User: The target is a DUF6233 domain-containing protein from Streptomyces, possibly just one domain of it, and the binder is an antibody Fv.

Target: MERTKPPPEWTIEMSLNGQTPLAVHTGTCTMGGKQARTREIGRDQAARAIADGVKACEFCRPDSELGILD

Starting design: VH: EVQLQQSGPELVRPGASMKISCKASGYTLTDYKMNWVKQSHGKNLEWIGLINPYYGSTSYNQKFKGKATLTVDKSSSTAYMELLSLTSEDSAVYYCARSPIFNIDDRNYMYWGQGTTLTVSS VL: QAVVTQESALTTSPGETVTLTCRSSTGFKSIFHVLNWVQEKPDHLFTGLIGGTSNRVPGVPARFSGSLIGDKAALTITGAQTEDEAIYFCALRHGRTWVFGGGTKLTVL

Structure prediction before any mutation:
Amino acid sequence: MERTKPPPEWTIEMSLNGQTPLAVHTGTCTMGGKQARTREIGRDQAARAIADGVKACEFCRPDSELGILD
Amino acid sequence: EVQLQQSGPELVRPGASMKISCKASGYTLTDYKMNWVKQSHGKNLEWIGLINPYYGSTSYNQKFKGKATLTVDKSSSTAYMELLSLTSEDSAVYYCARSPIFNIDDRNYMYWGQGTTLTVSS
Amino acid sequence: QAVVTQESALTTSPGETVTLTCRSSTGFKSIFHVLNWVQEKPDHLFTGLIGGTSNRVPGVPARFSGSLIGDKAALTITGAQTEDEAIYFCALRHGRTWVFGGGTKLTVL
Repeated sequence: MERTKPPPEWTIEMSLNGQTPLAVHTGTCTMGGKQARTREIGRDQAARAIADGVKACEFCRPDSELGILD
Repeated sequence: EVQLQQSGPELVRPGASMKISCKASGYTLTDYKMNWVKQSHGKNLEWIGLINPYYGSTSYNQKFKGKATLTVDKSSSTAYMELLSLTSEDSAVYYCARSPIFNIDDRNYMYWGQGTTLTVSS
Repeated sequence: QAVVTQESALTTSPGETVTLTCRSSTGFKSIFHVLNWVQEKPDHLFTGLIGGTSNRVPGVPARFSGSLIGDKAALTITGAQTEDEAIYFCALRHGRTWVFGGGTKLTVL
């Protein structure tokens, strides 16, 4: 379930040990919003992470919102 | 102290396959990507591909699809590259190189193995 | 695919400042580009020097610095030493893929 306005912040989900970036989410994503290991990141950081191979969340589709098409 | 220890030099015949190992120590294997690089013609470096050991997911240079297969064994902290259907064109020095999955501050540090010399001869 | 071009060879003397350059046919302006410098010493000894345009890898001497100058990436050695004689590669990452330059042989006489 996505929330509207203000513009979404972006987040990166980390593994339990805090070392491995697992997924990028939109700030409104409920699939990653309560995990202890999510951190806020900027738009350019989110785009770079996805391009670097961090998984884009299949539910909130940050890759689509960022305009990054493989 | 990050260390990448590769398997020793190999002499193989055309048509064979061979697997190069890269044992990681001084860090947790699944926290970083592992790249593989070919050095030929005395100087030329070509990126072969990478593996993200956490997921086992791979990405290949199109030139090496079908030639190289990248895997990991998490229990031994070892990455592998298998090269198939070897020809003299595959004679080169091969390196594993660790890079970050993602760094927020753009510190993209690479650490290199010592290289593995492969000679393919009849 | 990008073409990354470097000087084939340069010569300097101990104590001199030398700058190695690197050009990419696609430039360096994309937020998806990452630029590294790598040193190869005899016996195939590769050492990362710079990761991310100007960020020195821990343990690399401060005389090595990286920058962008105009449309080129630059590796500057301020006060070159005889042990800096090596081949230097520029490496450009775009997303998950890497392209290497042809390498610059630096001679220190």

Where does the antibody sit?

Reply: It covers the target's helical stretch from Asp44 to Asp52, the loop residues Thr20 and Pro21, and the strand residues Ile12 and Leu22. All structures and outcomes here are predicted by a model, and none is measured experimentally. Numbering is sequential along each chain, rather than following an antibody scheme.

User: What does heavy-chain Asp31Gly do, in CDR-H1?

Reply: The modelled interaction gets much weaker. Asp31 hydrogen-bonds to target Thr20, and the mutant has no reliable docking. Glycine may leave too little against the target's loop, or make CDR-H1 too flexible.

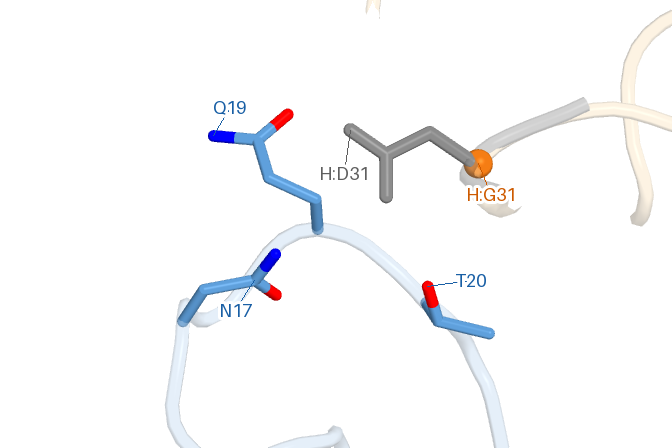
Heavy-chain Asp31Gly overlaid on the earlier pose near target Gln19 and Thr20, with the old side chain gray, the new orange and target residues blue. Each close-up shows one of several predicted models, with close polar atoms joined by dashes; the text goes by what most predictions agree on, which may be fewer bonds.

User: And light-chain Ile31Glu with Arg96Leu?

Reply: The pair comes out far behind in the prediction, with no settled pose. Ile31 rests against target Asp44, while Arg96 lies on target Asp52 and Gly53 and forms a salt bridge with Asp70. Adding negative charge and removing positive charge plausibly suits this acidic surface poorly, though neither mutation is isolated.

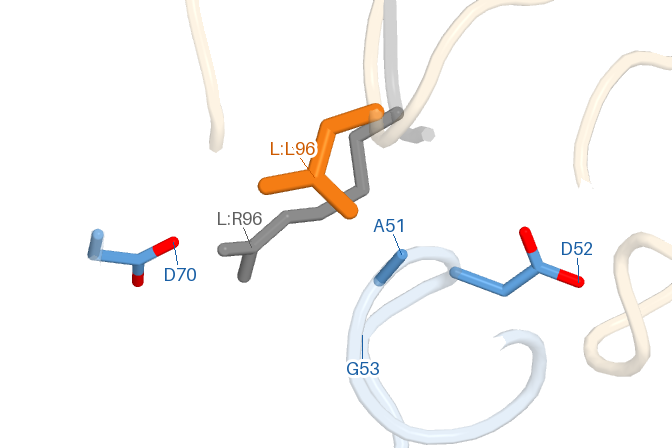
Light-chain Arg96Leu overlaid on the earlier pose, with target Asp52, Gly53 and Asp70.

User: What about heavy-chain Lys33His with Ile101Tyr?

Reply: The predicted effect is strongly negative. Lys33 hydrogen-bonds to the backbone of target Asp52, and Ile101 in CDR-H3 sits against target Pro21. The mutant's placement is uncertain, and either new ring could be crowding the interface.

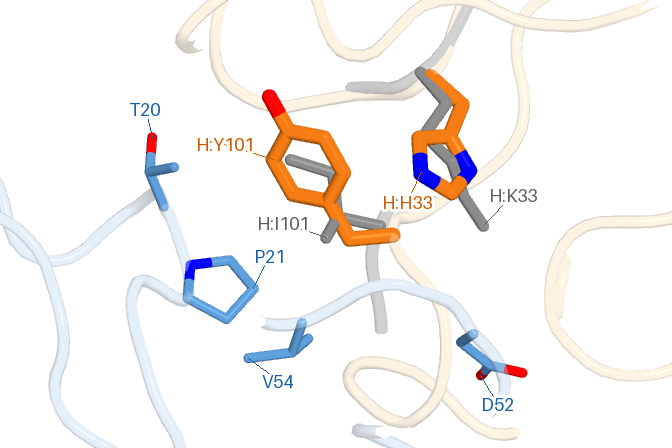
Heavy-chain Lys33His and Ile101Tyr overlaid on the earlier pose, with target Pro21 and Asp52.

User: How does light-chain Arg93Met fare, in CDR-L3?

Reply: It is computed to be highly unfavorable. Arg93 forms a salt bridge with target Asp52, which uncharged methionine cannot do. No dependable pose remains, suggesting that this charge pair helps anchor the antibody.

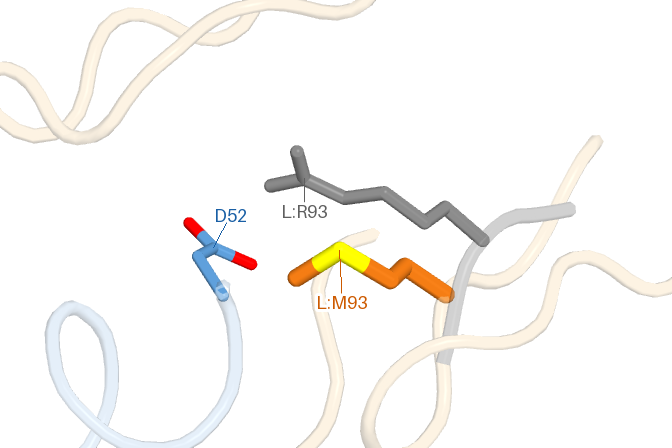
Light-chain Arg93Met beside target Asp52.

User: And heavy-chain Lys33Tyr?

Reply: This mutant falls far behind in the prediction and has no clear docking. A rigid aromatic ring probably fits badly where the slender lysine reaches the backbone of target Asp52.

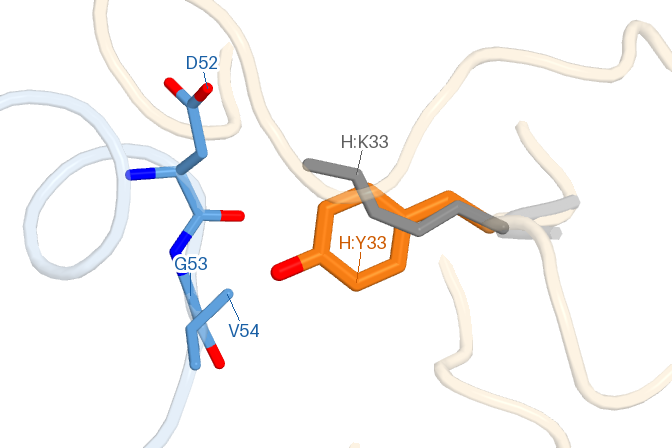
Heavy-chain Lys33Tyr overlaid on the earlier pose, with target Asp52, Gly53 and Val54.

User: What happens with heavy-chain Ile101Leu?

Reply: The modelled interaction becomes much weaker, and the pose is no longer trustworthy. Leucine is as large and as hydrophobic as isoleucine but branches farther from the backbone. Shape may therefore matter against target Pro21, though that contact hardly explains so large a drop.

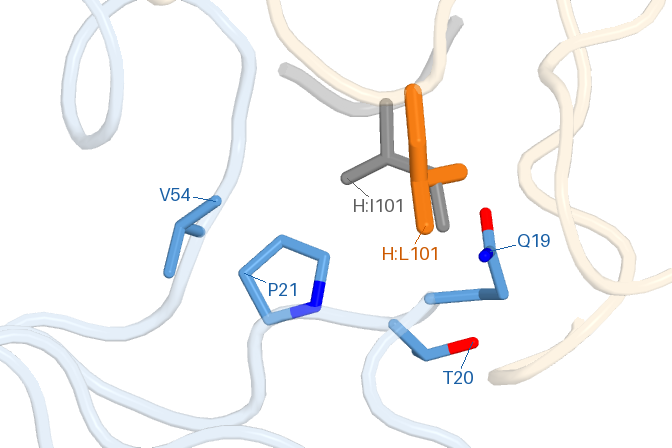
Heavy-chain Ile101Leu near target Thr20, Pro21 and Val54.

User: How about heavy-chain Lys33Ile with light-chain Arg96His?

Reply: Together they are computed to be very unfavorable, leaving no reliable pose. Isoleucine cannot replace lysine's hydrogen bond to target Asp52, and the shorter, mostly neutral histidine is unlikely to keep the salt bridge to target Asp70. Their shares cannot be separated.

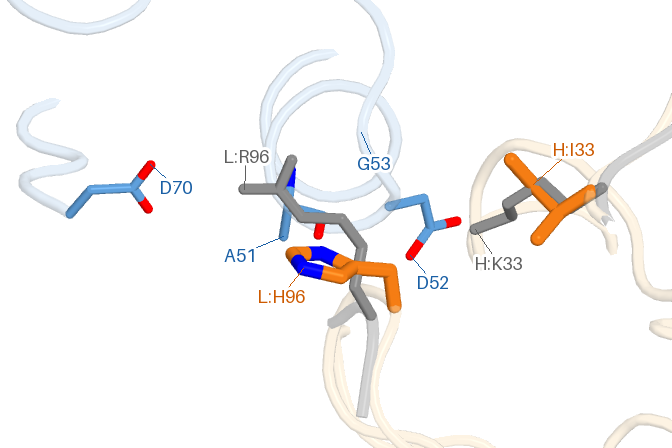
Heavy-chain Lys33Ile and light-chain Arg96His overlaid on the earlier pose, with target Asp52 and Asp70.

User: What does heavy-chain Asn103Ser do, in CDR-H3?

Reply: The modelled interaction gets stronger, and this mutant becomes the running best. Neither side chain makes lasting contact with the target here. However, heavy-chain Phe102 gains packing against target Asp52, and light-chain Arg96 gains a hydrogen bond to the backbone of target Ala51. The smaller serine may let the loop settle better.

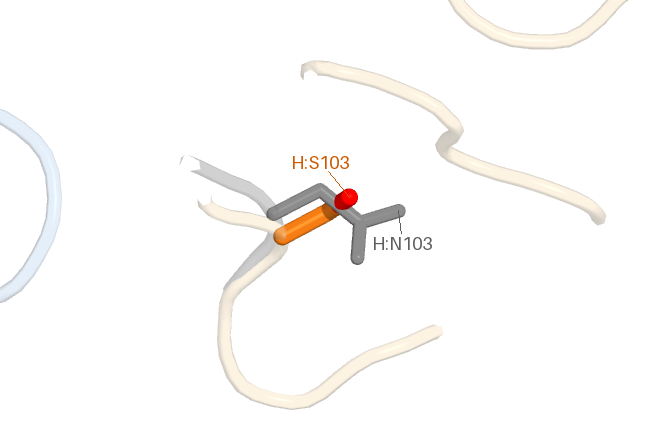
Heavy-chain Asn103Ser, with no target residue close enough to draw.

User: On that background, what about light-chain Ile31Val, in CDR-L1?

Reply: It comes out behind in the prediction. Isoleucine now packs against target Asp44 and Arg48. Valine keeps the Asp44 contact but meets Arg48 through a backbone hydrogen bond instead. Heavy-chain Phe102 loses target Asp52, and gains elsewhere, including a salt bridge from heavy-chain Asp106 to target Arg48, do not compensate. Isoleucine's extra carbon probably provides useful packing.

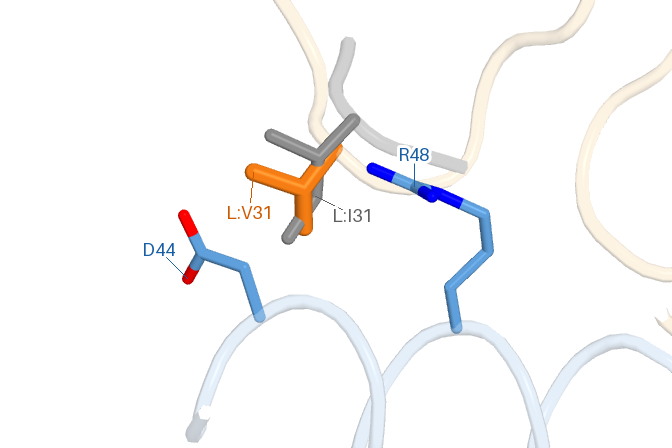
Light-chain Ile31Val beside target Asp44 and Arg48.

User: And heavy-chain Asp31Tyr with light-chain Ile31Asn?

Reply: Their predicted effect is sharply negative, with the docking unresolved. Tyrosine may be too bulky where aspartate bonds to target Thr20, while polar asparagine may pack poorly against target Asp44 and Arg48. Either could be responsible.

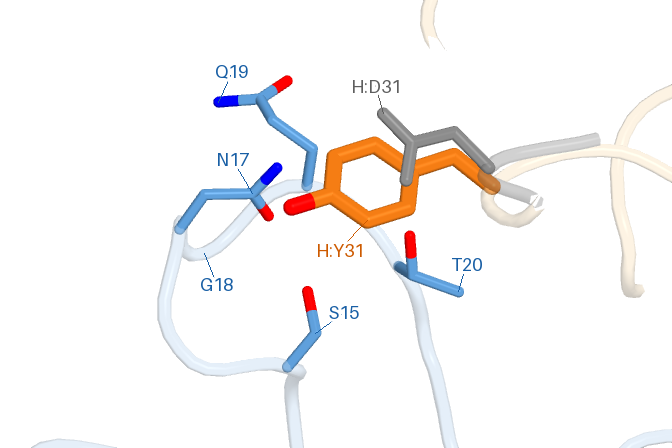
Heavy-chain Asp31Tyr overlaid on the earlier pose, with target Asn17, Gln19 and Thr20.

User: How does heavy-chain Tyr54Leu do, in CDR-H2?

Reply: It lands far behind the running best in the prediction. Tyr54 lies against target Leu22, and the mutant finds no convincing pose. Hydrophobicity alone seems insufficient, so the ring, its hydroxyl or both may matter.

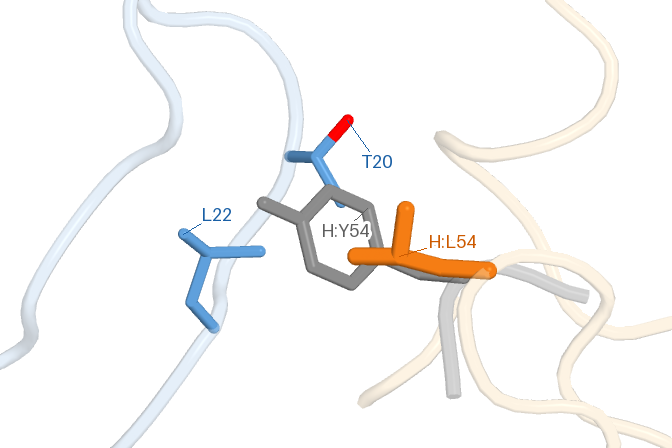
Heavy-chain Tyr54Leu overlaid on the earlier pose, with target Thr20 and Leu22.

User: What about heavy-chain Lys33Gln?

Reply: The predicted effect is about neutral, and the running best stays. Glutamine only grazes target Asp52, losing lysine's hydrogen bond. Heavy-chain Asp31 and Tyr54 gain packing on target Gln19 and Thr20 respectively, while some contacts with the target's helix fade. That hydrogen bond thus looks dispensable, and the trouble with tyrosine here more likely reflects shape.

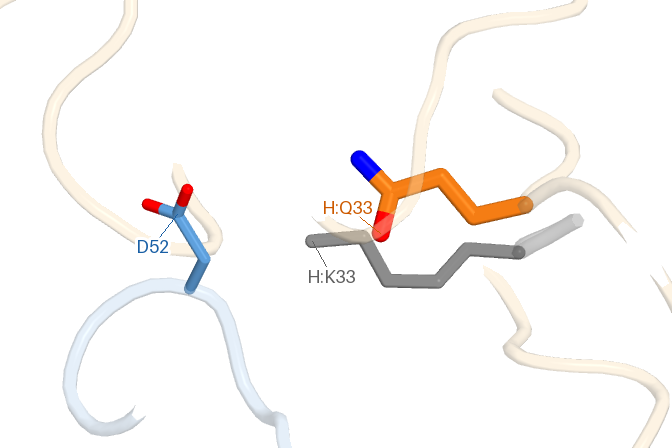
Heavy-chain Lys33Gln beside target Asp52.

User: And light-chain Lys29Glu, in CDR-L1?

Reply: The charge reversal is computed to be strongly unfavorable, and no firm pose emerges. Lys29 has no persistent target contact, so contacts do not explain this. Longer-range repulsion from the target's acidic residues is one possibility.

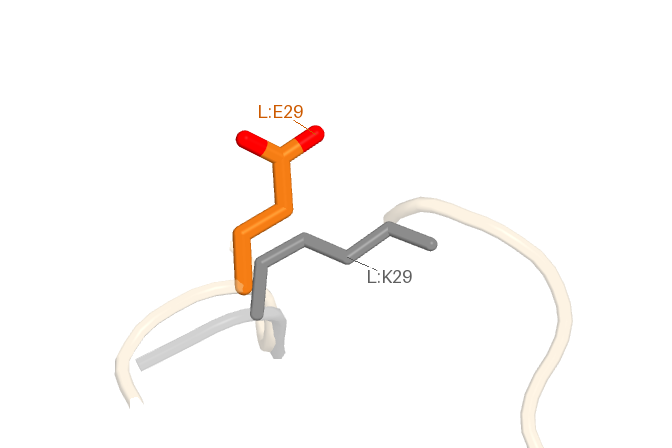
Light-chain Lys29Glu overlaid on the earlier pose, with no target residue close enough to draw.

User: What do heavy-chain Tyr54Phe and Phe102His do together?

Reply: The modelled interaction gets far weaker, with no dependable docking. Phe102 nestles among target Ile12, Gln45, Arg48, Ala49, Asp52 and Val54, where a smaller, polar histidine would plausibly pack less well. Tyr54 also loses its hydroxyl near target Leu22, so the cause is not isolated.

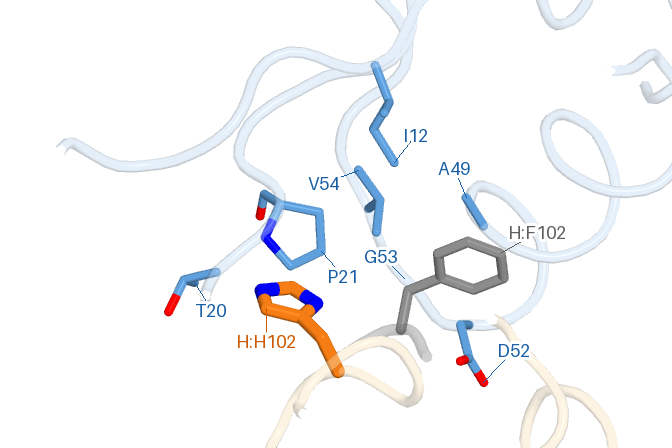
Heavy-chain Phe102His among target Ile12, Ala49, Asp52 and Val54.

User: How about heavy-chain Asp31Ala with Lys33Gln?

Reply: This mutant comes out far ahead in the prediction and becomes the running best. Ala31 trades aspartate's hydrogen bond to target Thr20 for packing on target Gln19, while Gln33 again only brushes target Asp52. Heavy-chain Thr28 now hydrogen-bonds to target Gln19, and heavy-chain Thr30 makes a backbone hydrogen bond with target Thr20, which heavy-chain Tyr54 also packs against. Some packing by heavy-chain Phe102 and light-chain Ile31 is lost.

Since Lys33Gln alone is neutral, Asp31Ala appears decisive, at least alongside Gln33. Its methyl group may let CDR-H1 approach closely while providing the contact and backbone restraint that glycine lacks.

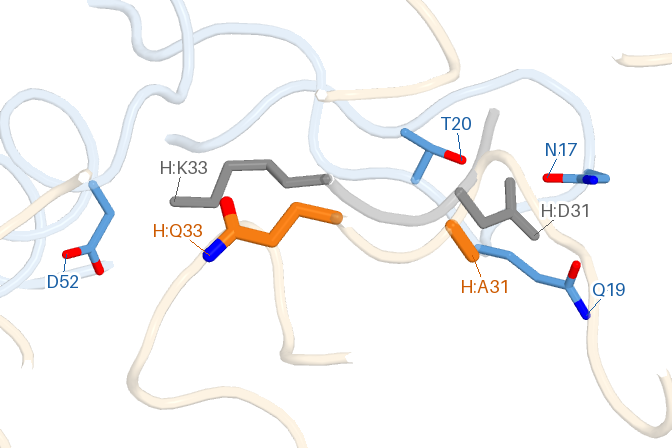
Heavy-chain Asp31Ala and Lys33Gln with target Gln19, Thr20 and Asp52.

User: From there, what about heavy-chain Tyr54Phe with light-chain Gly95Asp?

Reply: The predicted effect is heavily negative, and the pose becomes uncertain. Tyr54 packs against target Thr20 and Leu22, while Gly95 just skims target Ala51 and Asp52. An aspartate there could crowd the helix and repel Asp52. Tyr54Phe never appears alone, so the hydroxyl's role remains open.

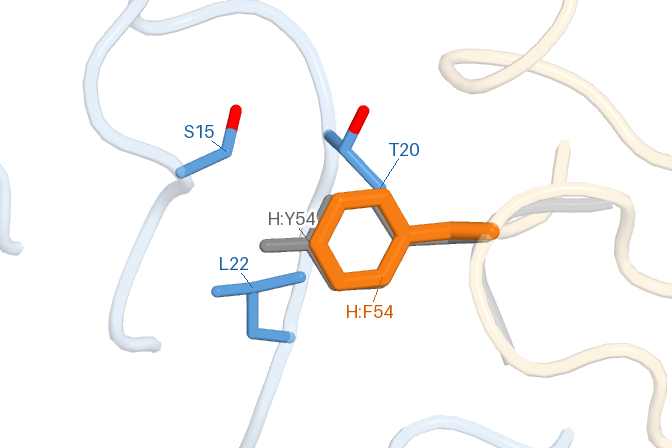
Heavy-chain Tyr54Phe overlaid on the earlier pose, with target Thr20 and Leu22.

User: Which design is best overall?

Reply: The one carrying heavy-chain Asp31Ala, Lys33Gln and Asn103Ser. It is far ahead of the start in the prediction, with a moderately confident interface.

Final design: VH: EVQLQQSGPELVRPGASMKISCKASGYTLTAYQMNWVKQSHGKNLEWIGLINPYYGSTSYNQKFKGKATLTVDKSSSTAYMELLSLTSEDSAVYYCARSPIFSIDDRNYMYWGQGTTLTVSS VL: QAVVTQESALTTSPGETVTLTCRSSTGFKSIFHVLNWVQEKPDHLFTGLIGGTSNRVPGVPARFSGSLIGDKAALTITGAQTEDEAIYFCALRHGRTWVFGGGTKLTVL

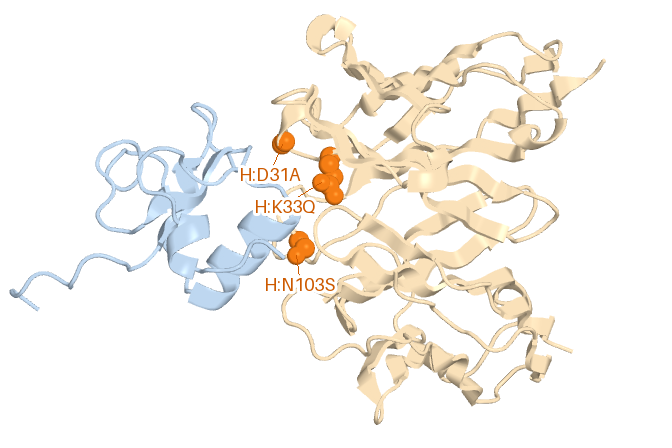
The final complex, with the target pale blue, the binder pale orange and side chains that differ from the start as orange spheres.

User: What does this target want from a binder?

Reply: At the target's Gln19 to Leu22 stretch, the predictions favor small heavy-chain Ala31, with Thr28 and Thr30 supplying hydrogen bonds and Gln33 alongside. They also favor keeping heavy-chain Tyr54 against target Thr20 and Leu22, and Ile101 against target Pro21.

Along the target's helix, packing comes from aromatic heavy-chain Phe102 and light-chain Phe32, together with light-chain Ile31. Target Asp52 is met by positively charged light-chain Arg93 and Arg96, and by small, polar heavy-chain Ser103, which hydrogen-bonds to it in the final model. Of these arginines, only Arg93 is tested alone.

The predictions argue against glycine at heavy-chain 31, tyrosine at heavy-chain 33, and removing light-chain Arg93's charge. New acidic residues in the light-chain loops also look risky, most clearly at position 29. Even the conservative heavy-chain Ile101Leu and light-chain Ile31Val are disfavored, suggesting that side-chain shape matters as much as hydrophobicity.